# Changing a minibinder against a LytTR family protein

The target is a LytTR family DNA-binding domain-containing protein from Leuconostoc mesenteroides, possibly a single domain of it. The binding site consists mainly of beta strands and their connecting loops.

Target sequence: RCVQVYSLVQQRKNQSCQSKNKSCLISSALDKKHSELLTYEQDKPLDLFHYNTSQCHFQIPFNDILFFETISGTRQIALVSKNKRIQFTGRLQDIEAMDDRLFRSHRSYLVNINKIEQIDKVNNEIILHNQLTCLISRRKIKALRNLL

Starting minibinder, 66 residues: DEDEEFPPMYIRYRDLNGEPMKIKSITIGEPRERRGRTYYWATIIDEDGNIFSAYFPAEEVFYLLQ

The two are predicted to dock like this:
Amino acid sequence: RCVQVYSLVQQRKNQSCQSKNKSCLISSALDKKHSELLTYEQDKPLDLFHYNTSQCHFQIPFNDILFFETISGTRQIALVSKNKRIQFTGRLQDIEAMDDRLFRSHRSYLVNINKIEQIDKVNNEIILHNQLTCLISRRKIKALRNLL
Amino acid sequence: DEDEEFPPMYIRYRDLNGEPMKIKSITIGEPRERRGRTYYWATIIDEDGNIFSAYFPAEEVFYLLQ
């Protein structure tokens, strides 16, 4: 039974969009609505990362996930995607067991293999999409290169 | 017996700059209190359409409503 329900609709458009072209915005909005409908039906989230415990349930497209990291001094980990950071109680060990596309590069990092752009062997870092970096221990470098 | 797992689980929801995530909606269930802290089971739909359900500390719910 739901005691309170709030709906926060934030339909704000940046003023820069409105300054460009009203006719273009209308046409783009219609095309986007059709594209979103077709994409939703065709790209319905078939490849989701599911996290489901008694205390927490969420789904995020696997392709949006860059990496997971530990938060020092806590029992929390963070899921880092291209636009959000979600902190929740968990262990990288458990997440690692859920999907073999996630590579344990370091005791503090679990990285989406599909998001790796390069390995910096000088600094022992993995360079991800969006220029974010994760550590990789030296003993893991060969294993990761064999997966790429 | 029924609530020994509380409060070890909670979620914090931010953008990459550490600011509150913009959300399309939040559904807030009944409050639960344990050891002087208040938690809500809440379901959030973000601007990308992703759905998150979890116990959130009351202060986190307030933070998201800003």
């Amino acid at each position: 039974r739901c005691v309170q329900v709030y709906s926060l609709v934030q339909q704000r458009k940046n003023q820069s969009c409105q300054s460009k072209n009203k006719s273009c915005l209308i046409s783009s909005a219609l095309d986007k609505k059709h594209s979103e409908l077709l994409t939703y039906e065709q790209d319905k989230p078939l490849d989701l990362f599911h996290y489901n415990t008694s205390q927490c349930h969420f789904q995020i497209p696997f392709n949006d996930i860059l990496f997971f990291e530990t938060i020092s001094g806590t029992r929390q980990i963070a899921l880092v995607s291209k636009n959000k950071r979600i902190q929740f109680t968990g262990r990288l060990q458990d997440i690692e067991a859920m999907d073999d596309r996630l590579f344990r590069s370091h005791r503090s990092y679990l990285v989406n293999i599909n998001k790796i752009e390069q390995i910096d062997k000088v600094n022992n870092e993995i360079i991800l999409h969006n220029q974010l970096t994760c550590l990789i221990s030296r003993r893991k470098i060969k294993a990761l290169r064999n997966l790429l | 017996d029924e609530d020994e797992e509380f409060p070890p689980m909670y979620i914090r929801y931010r953008d990459l700059n550490g600011e509150p995530m913009k959300i399309k909606s939040i559904t807030i269930g009944e409050p639960r209190e344990r050891r002087g802290r208040t938690y809500y089971w809440a379901t959030i739909i973000d601007e990308d359409g992703n759905i998150f359900s979890a116990y959130f500390p009351a202060e986190e719910v307030f933070y998201l409503l800003q």

All structures and binding changes described here are computed predictions, not experimental observations.

At the start, binder strands form backbone hydrogen bonds with the target around Tyr6, His57 and Gln87. Each variant is made from the best design so far, called the parent, and compared with it.

## Proline 8 to glutamate and aspartate 46 to phenylalanine

Given proline 8 to glutamate and aspartate 46 to phenylalanine, predicted binding drops sharply. In the parent, the Pro8 backbone hydrogen-bonds to target Thr89, and Asp46 forms a salt bridge with target Lys84, which phenylalanine cannot do. The variant cannot be placed reliably, so its contacts are unknown. The parent stays.

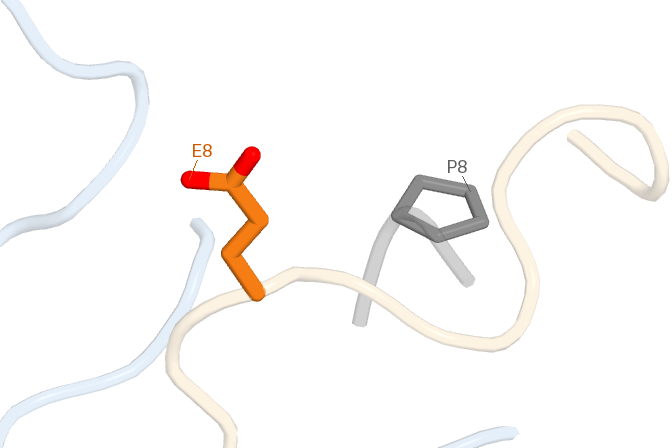
Proline 8 to glutamate on the parent's pose, with the old side chain gray and the new one orange; target residues, blue in close-ups, are too distant to appear. The close-ups each come from a single predicted structure, whose polar contacts are dashed; the discussion ignores those that don't recur across predictions.

## Glutamate 47 to aspartate and isoleucine 51 to valine

Introduced together, glutamate 47 to aspartate and isoleucine 51 to valine roughly conserve predicted affinity. Both shorten a side chain without altering its character. Binder position 47 still has no lasting contact, and position 51 still only grazes target His57, Phe58 and Gln59. Neither change is kept.

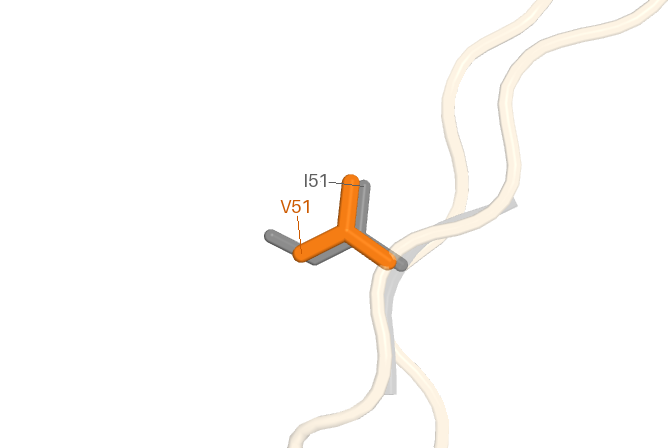
Isoleucine 51 to valine, with no target residue near enough to draw.

## Isoleucine 51 to threonine and serine 53 to glutamate

The variant with isoleucine 51 to threonine and serine 53 to glutamate is predicted to enhance affinity. Local contacts do not explain why: binder Thr51 remains marginal, and Glu53, like serine, lies against target His57 and pairs with its backbone. Elsewhere, binder Met9 gains a backbone hydrogen bond to target Gln55 and binder Ile11 meets target Phe58, while binder Ile28 leaves target Tyr6. This becomes the parent.

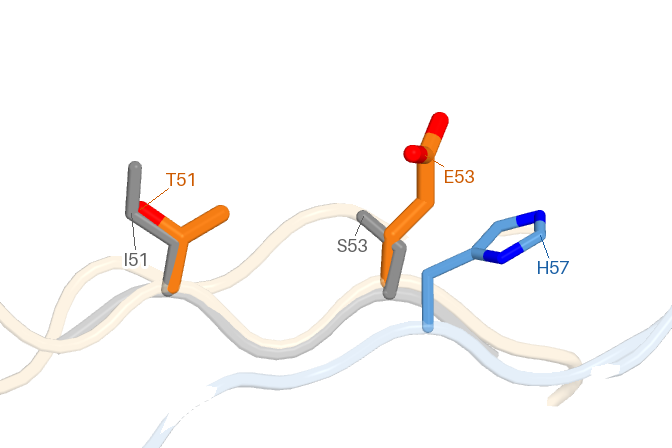
Serine 53 to glutamate and isoleucine 51 to threonine in the new pose, with target His57.

## Glutamate 30 to proline and tryptophan 41 to leucine

With glutamate 30 to proline and tryptophan 41 to leucine, the binder's modelled hold is much weaker. Its broad Trp41 ring rests against target Gln55 and His57; leucine loses both contacts, and the binder shifts. Position 30 has no lasting contact either way, but proline could distort its strand. Both changes are discarded.

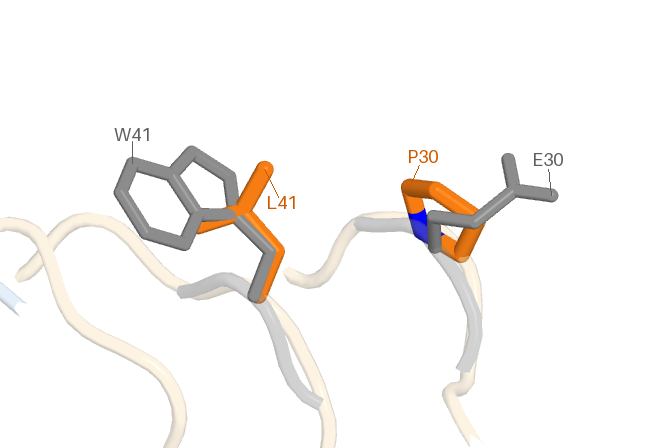
Tryptophan 41 to leucine and glutamate 30 to proline in the new pose, with no target residue within drawing range.

## Glycine 29 to phenylalanine and tyrosine 55 to threonine

Predicted binding falls steeply given glycine 29 to phenylalanine and tyrosine 55 to threonine. Binder Tyr55 leans on target Gln55, which the shorter threonine hardly reaches, and Phe29 adds no stable contact. The binder moves, and its Met9 and Ile11 lose contacts with target Thr53, Gln55 and Cys56. The parent stays.

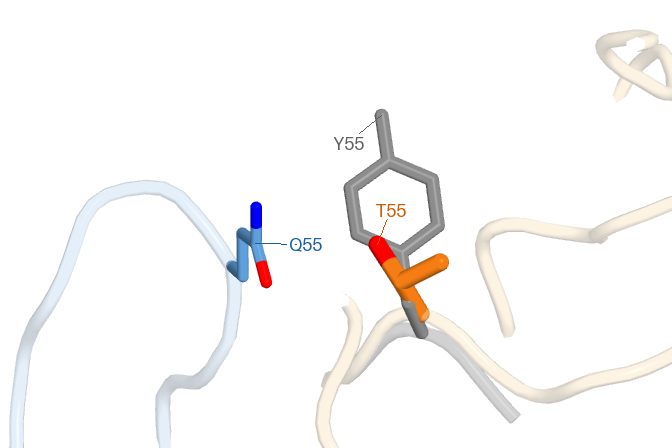
Tyrosine 55 to threonine in the new pose, with target Gln55.

## Aspartate 3 to histidine and glutamate 53 to serine

Changing aspartate 3 to histidine and glutamate 53 to serine compromises computed affinity. Serine keeps the backbone bond with target His57 but no longer nestles against it, and binder Ile11 loses target Phe58. Since binder position 3 has no lasting contact, glutamate probably helps at 53, though this pair does not isolate it. Neither change is kept.

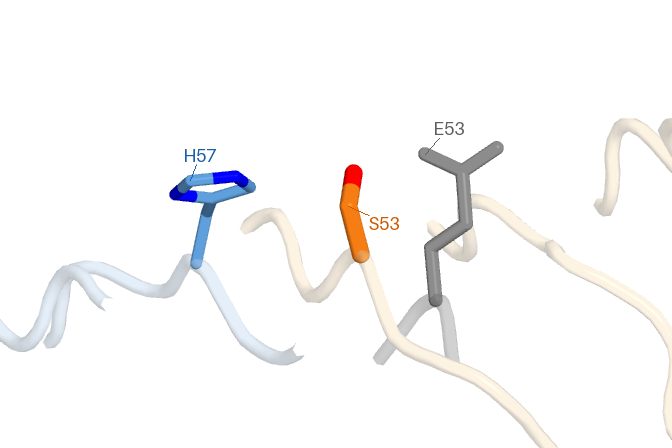
Glutamate 53 to serine, beside target His57.

## Arginine 12 to isoleucine and leucine 16 to glutamate

The combination of arginine 12 to isoleucine and leucine 16 to glutamate is predicted to reduce affinity. Binder Ile12 retains the backbone bond to target Gln87 but loses arginine's packing there. Binder Leu16 spans target Lys82, Asn83 and Lys84, whereas glutamate engages only Asn83. The salt bridge from binder Asp48 to target Lys84 also disappears, and new contacts with target Gln59 and Ile60 apparently cannot compensate. The parent stays.

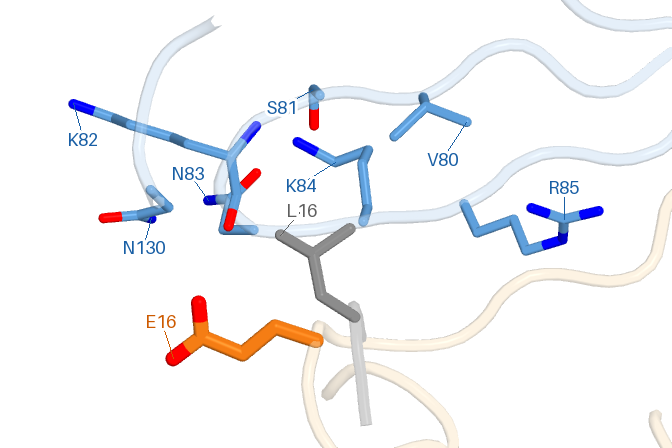
Leucine 16 to glutamate, with target Val80 through Arg85 and Asn130.

## Phenylalanine 52 to arginine and leucine 65 to lysine

With phenylalanine 52 to arginine and leucine 65 to lysine, the predicted hold is far weaker. The parent's Phe52 sits against target Phe58 and Ile86, while its Leu65 has no persistent target contact. Putting a charge on that hydrophobic patch is a plausible cause, but no dependable pose emerges to check it. The variant is dropped.

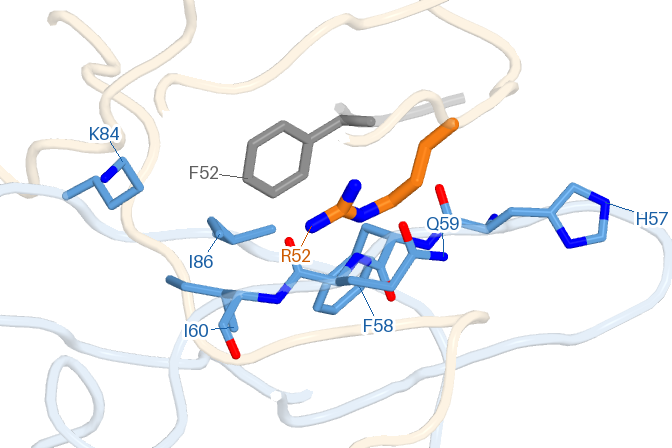
Phenylalanine 52 to arginine on the parent's pose, with target residues including Phe58, Ile60, Lys84 and Ile86.

## Leucine 16 to alanine and tyrosine 55 to phenylalanine

Given leucine 16 to alanine and tyrosine 55 to phenylalanine, computed binding drops greatly. Alanine removes most of a side chain that meets target Lys82 through Lys84, and phenylalanine removes the hydroxyl from the ring beside target Gln55. The variant's placement is too uncertain to show what either does, and the parent stays.

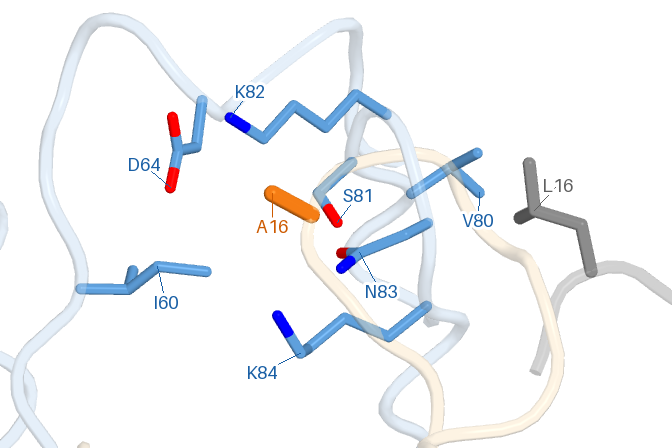
Leucine 16 to alanine on the parent's pose, with target Ile60, Asp64 and Val80 through Lys84.

## Methionine 21 to leucine and glutamate 53 to proline

Introducing methionine 21 to leucine and glutamate 53 to proline severely compromises predicted affinity. In the parent, Met21 touches target Lys84 and Glu53 pairs with the backbone of target His57. Proline lacks an amide hydrogen and probably disrupts this pairing, although without a trustworthy pose neither change can be singled out. Both are discarded.

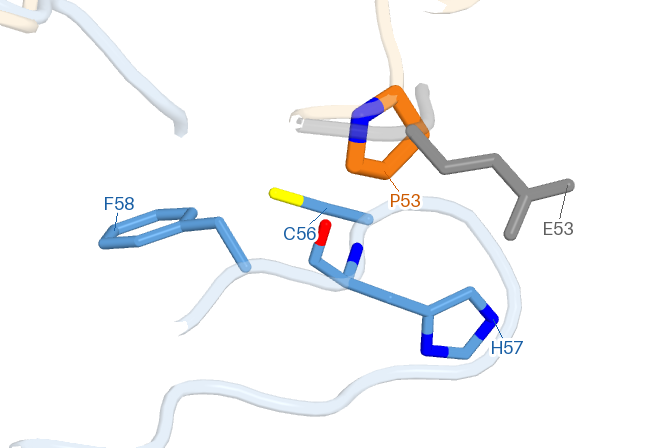
Glutamate 53 to proline on the parent's pose, with target Cys56, His57 and Phe58.

## Isoleucine 11 to tyrosine and glutamate 53 to lysine

The variant with isoleucine 11 to tyrosine and glutamate 53 to lysine is predicted to reduce affinity greatly. Binder Ile11 contacts target Cys56 and Phe58; the larger tyrosine instead meets target Gln87 and Phe88 and hydrogen-bonds to Thr89. Nearby binder Met9 and Tyr10 lose contacts. Lysine preserves the contacts with target His57 but reverses the charge, so either bulk or charge could be responsible. The parent stays.

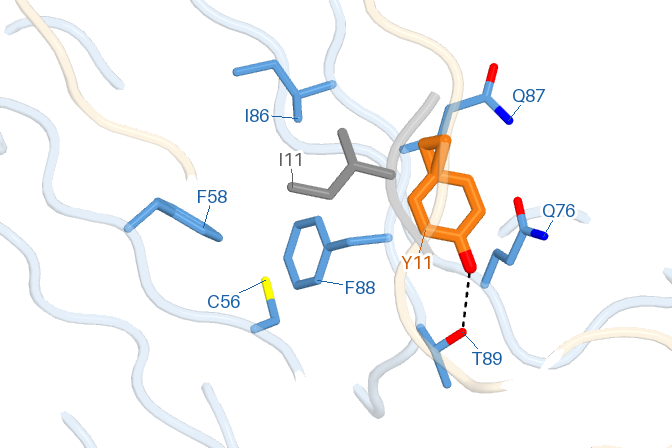
Isoleucine 11 to tyrosine, with target Cys56, Phe58, Gln76 and Ile86 through Thr89.

## Arginine 14 to tyrosine and leucine 16 to phenylalanine

With arginine 14 to tyrosine and leucine 16 to phenylalanine, the modelled hold is stronger. In this binder loop, Arg14 pairs with the backbone of target Arg85, whereas Tyr14 pairs with and rests against target Asn83. Phe16 gives up leucine's contacts. The binder shifts, bringing its Pro7 against target Gln55 and Thr89 as its Met9 leaves them. Removing a positive charge near the target's basic Lys82, Lys84 and Arg85 may help, but the changes share the credit. This becomes the parent.

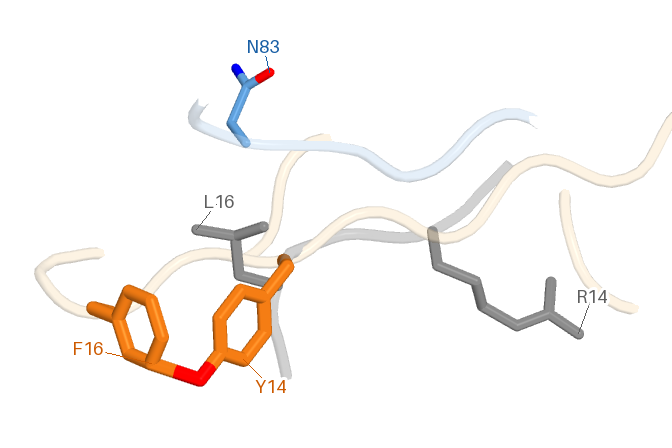
Arginine 14 to tyrosine and leucine 16 to phenylalanine in the new pose, with target Asn83.

## Tyrosine 13 to lysine and asparagine 50 to serine

Predicted binding rises given tyrosine 13 to lysine and asparagine 50 to serine. Binder Tyr13 lies against target Lys84, while lysine only brushes target Asn83; Ser50 preserves the contact with target Ile60. The pose moves, settling binder Thr51 against target Gln59 but bringing binder Asp48 near the similarly charged target Asp64. These mixed contacts offer no clear explanation. Both changes carry forward.

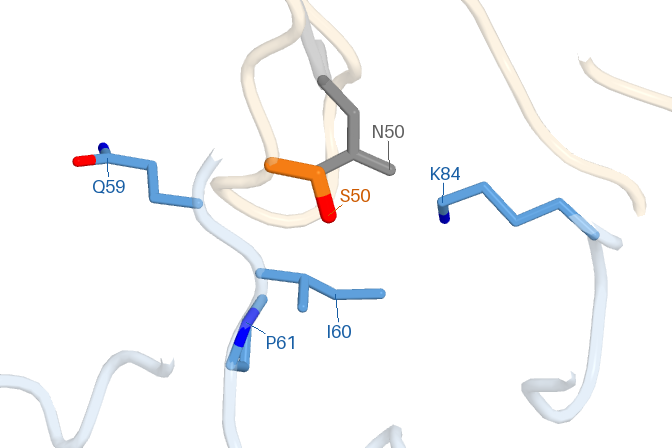
Asparagine 50 to serine, with target Gln59, Ile60, Pro61 and Lys84.

## Isoleucine 26 to valine and tyrosine 55 to methionine

Introduced into the binder, isoleucine 26 to valine and tyrosine 55 to methionine leave computed affinity about the same. Val26 loses isoleucine's backbone bonds to target Gln4 and Tyr6, while binder Met9 gains target Cys56. Binder Tyr55 already lacks a stable contact in this parent, which may explain why replacing it is now tolerated. Neither change is kept.

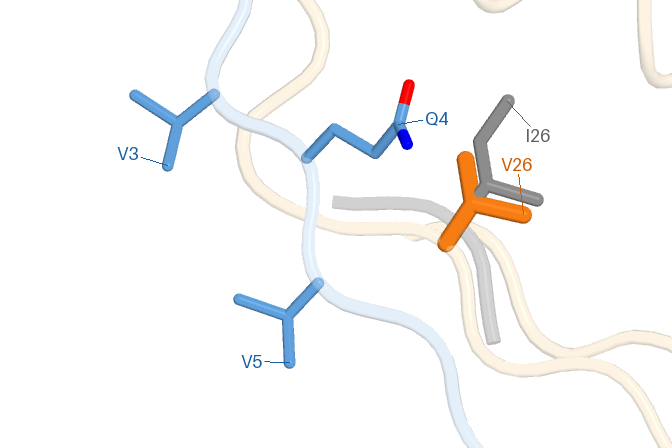
Isoleucine 26 to valine, with target Val3, Gln4 and Val5.

## Serine 25 to aspartate and phenylalanine 52 to valine

The pairing of serine 25 to aspartate with phenylalanine 52 to valine is predicted to reduce affinity sharply. Binder Phe52 reaches target Phe58, Lys84 and Ile86; valine retains only Phe58. The binder shifts and its Ile11 also loses target Ile86, although its Asp25 gains a hydrogen bond to target Ser7. This suggests that position 52 needs size as well as hydrophobicity. The parent stays.

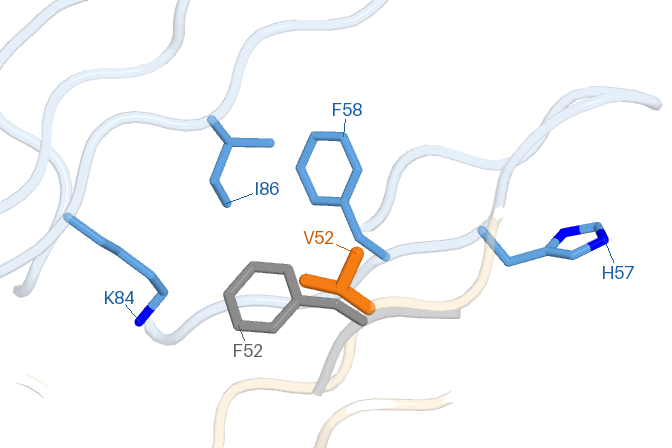
Phenylalanine 52 to valine, with target His57, Phe58, Lys84 and Ile86.

## Tyrosine 10 to phenylalanine and proline 20 to valine

With tyrosine 10 to phenylalanine and proline 20 to valine, the predicted hold is essentially unchanged. Binder Phe10 keeps both the backbone bond and the packing with target Gln87, so the hydroxyl appears dispensable. Binder position 20 skims target Asn83 either way. The parent is retained.

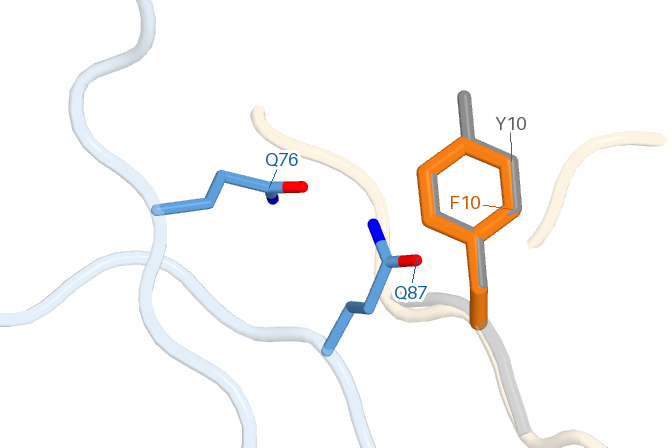
Tyrosine 10 to phenylalanine in the new pose, with target Gln76 and Gln87.

## Glutamate 30 to aspartate and glutamine 66 to asparagine

Given glutamate 30 to aspartate and glutamine 66 to asparagine, computed binding stays about level. Binder Glu30 only grazes target Arg12, and aspartate loses even that; position 66 has no lasting contact. The pose shifts and binder Glu4 gains a salt bridge with target Arg75, without evident net benefit. Neither change is kept.

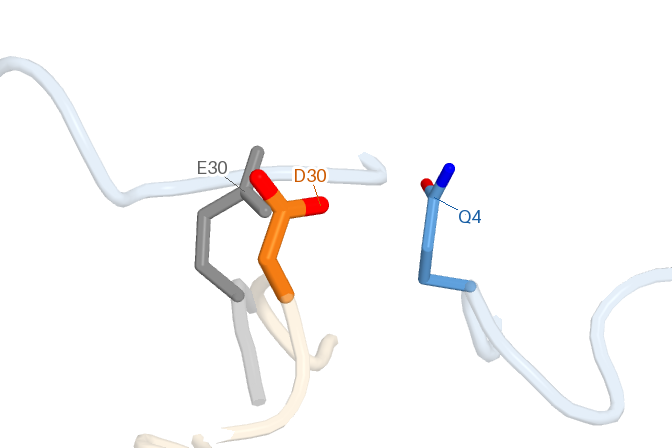
Glutamate 30 to aspartate in the new pose, with target Gln4.

## Proline 7 to tyrosine and proline 20 to histidine

Changing proline 7 to tyrosine and proline 20 to histidine approximately conserves predicted affinity. Binder Tyr7 keeps proline's contacts with target Gln55 and Thr89 and adds hydrogen bonds to target Gln55 and Arg75, while His20 remains peripheral. However, the binder moves and its Trp41 loses Gln55, perhaps offsetting the gains. The parent stays.

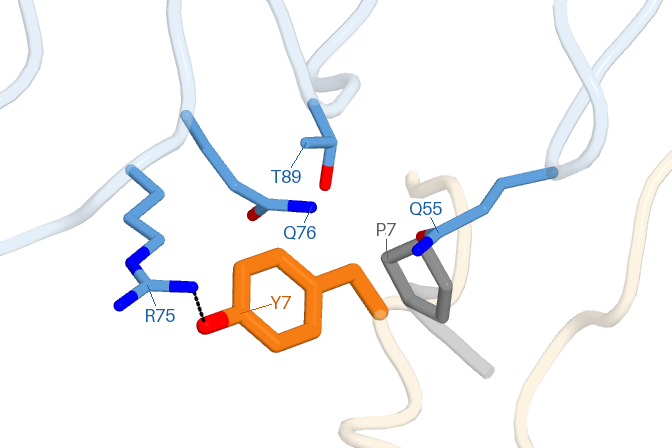
Proline 7 to tyrosine, with target Gln55, Arg75, Gln76 and Thr89.

## Methionine 9 to isoleucine and isoleucine 28 to methionine

The variant with methionine 9 to isoleucine and isoleucine 28 to methionine is predicted to reduce affinity. The binder's flexible Met9 reaches target Phe58 and Ile86, but the shorter, branched isoleucine meets only Ile86. Binder Met28 gains a backbone bond to target Gln4 and contact with Tyr6, yet in the shifted pose binder Trp41 loses target Gln55 and His57. The losses seem to dominate, and the variant is dropped.

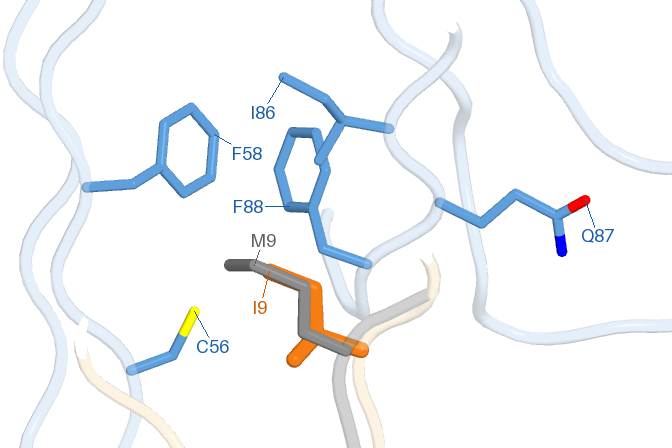
Methionine 9 to isoleucine in the new pose, with target Cys56, Phe58 and Ile86 through Phe88.

## The resulting design

The best design combines tyrosine 13 to lysine, arginine 14 to tyrosine, leucine 16 to phenylalanine, asparagine 50 to serine, isoleucine 51 to threonine and serine 53 to glutamate. Its predicted binding is far better than the starting design's, and its interface is modelled with confidence.

Final sequence: DEDEEFPPMYIRKYDFNGEPMKIKSITIGEPRERRGRTYYWATIIDEDGSTFEAYFPAEEVFYLLQ

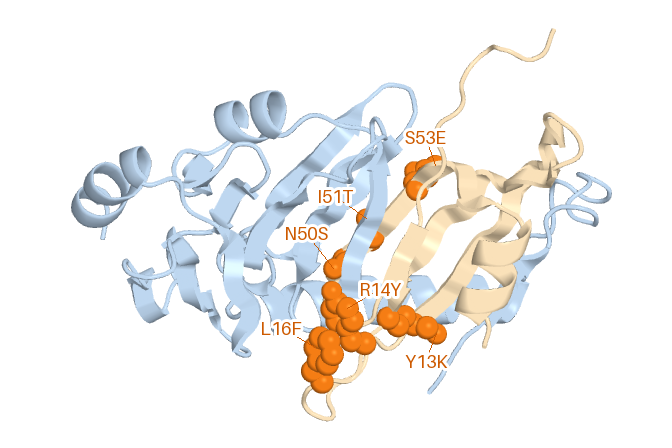
The whole final complex, with the target pale blue, the binder pale orange and side chains that differ from the start as orange spheres.

## What this target wants from a binder

The predictions favor backbone pairing on both sides of the hydrophobic patch formed by target Phe58 and Ile86. Binder positions 10, 12 and 14 pair with target Gln87, Arg85 and Asn83, and binder positions 51 and 53 with target Gln59 and His57. Pairing through binder position 26 appears less essential.

Over the patch, they favor a large aromatic at binder position 52, flexible methionine at 9 and aliphatic isoleucine at 11. Around it, the favored design sets Trp41 against target Gln55 and His57, Glu53 beside His57, Tyr14 along target Asn83 through Arg85, and the acidic Glu19, Asp46 and Asp48 opposite target Lys82 and Lys84.

The predictions disfavor a charged or small residue at binder position 52, proline or lysine at 53, tyrosine at 11, a smaller side chain at 41 and loss of the acid at 46. Because every variant carries paired changes, each of these single-position preferences remains an inference.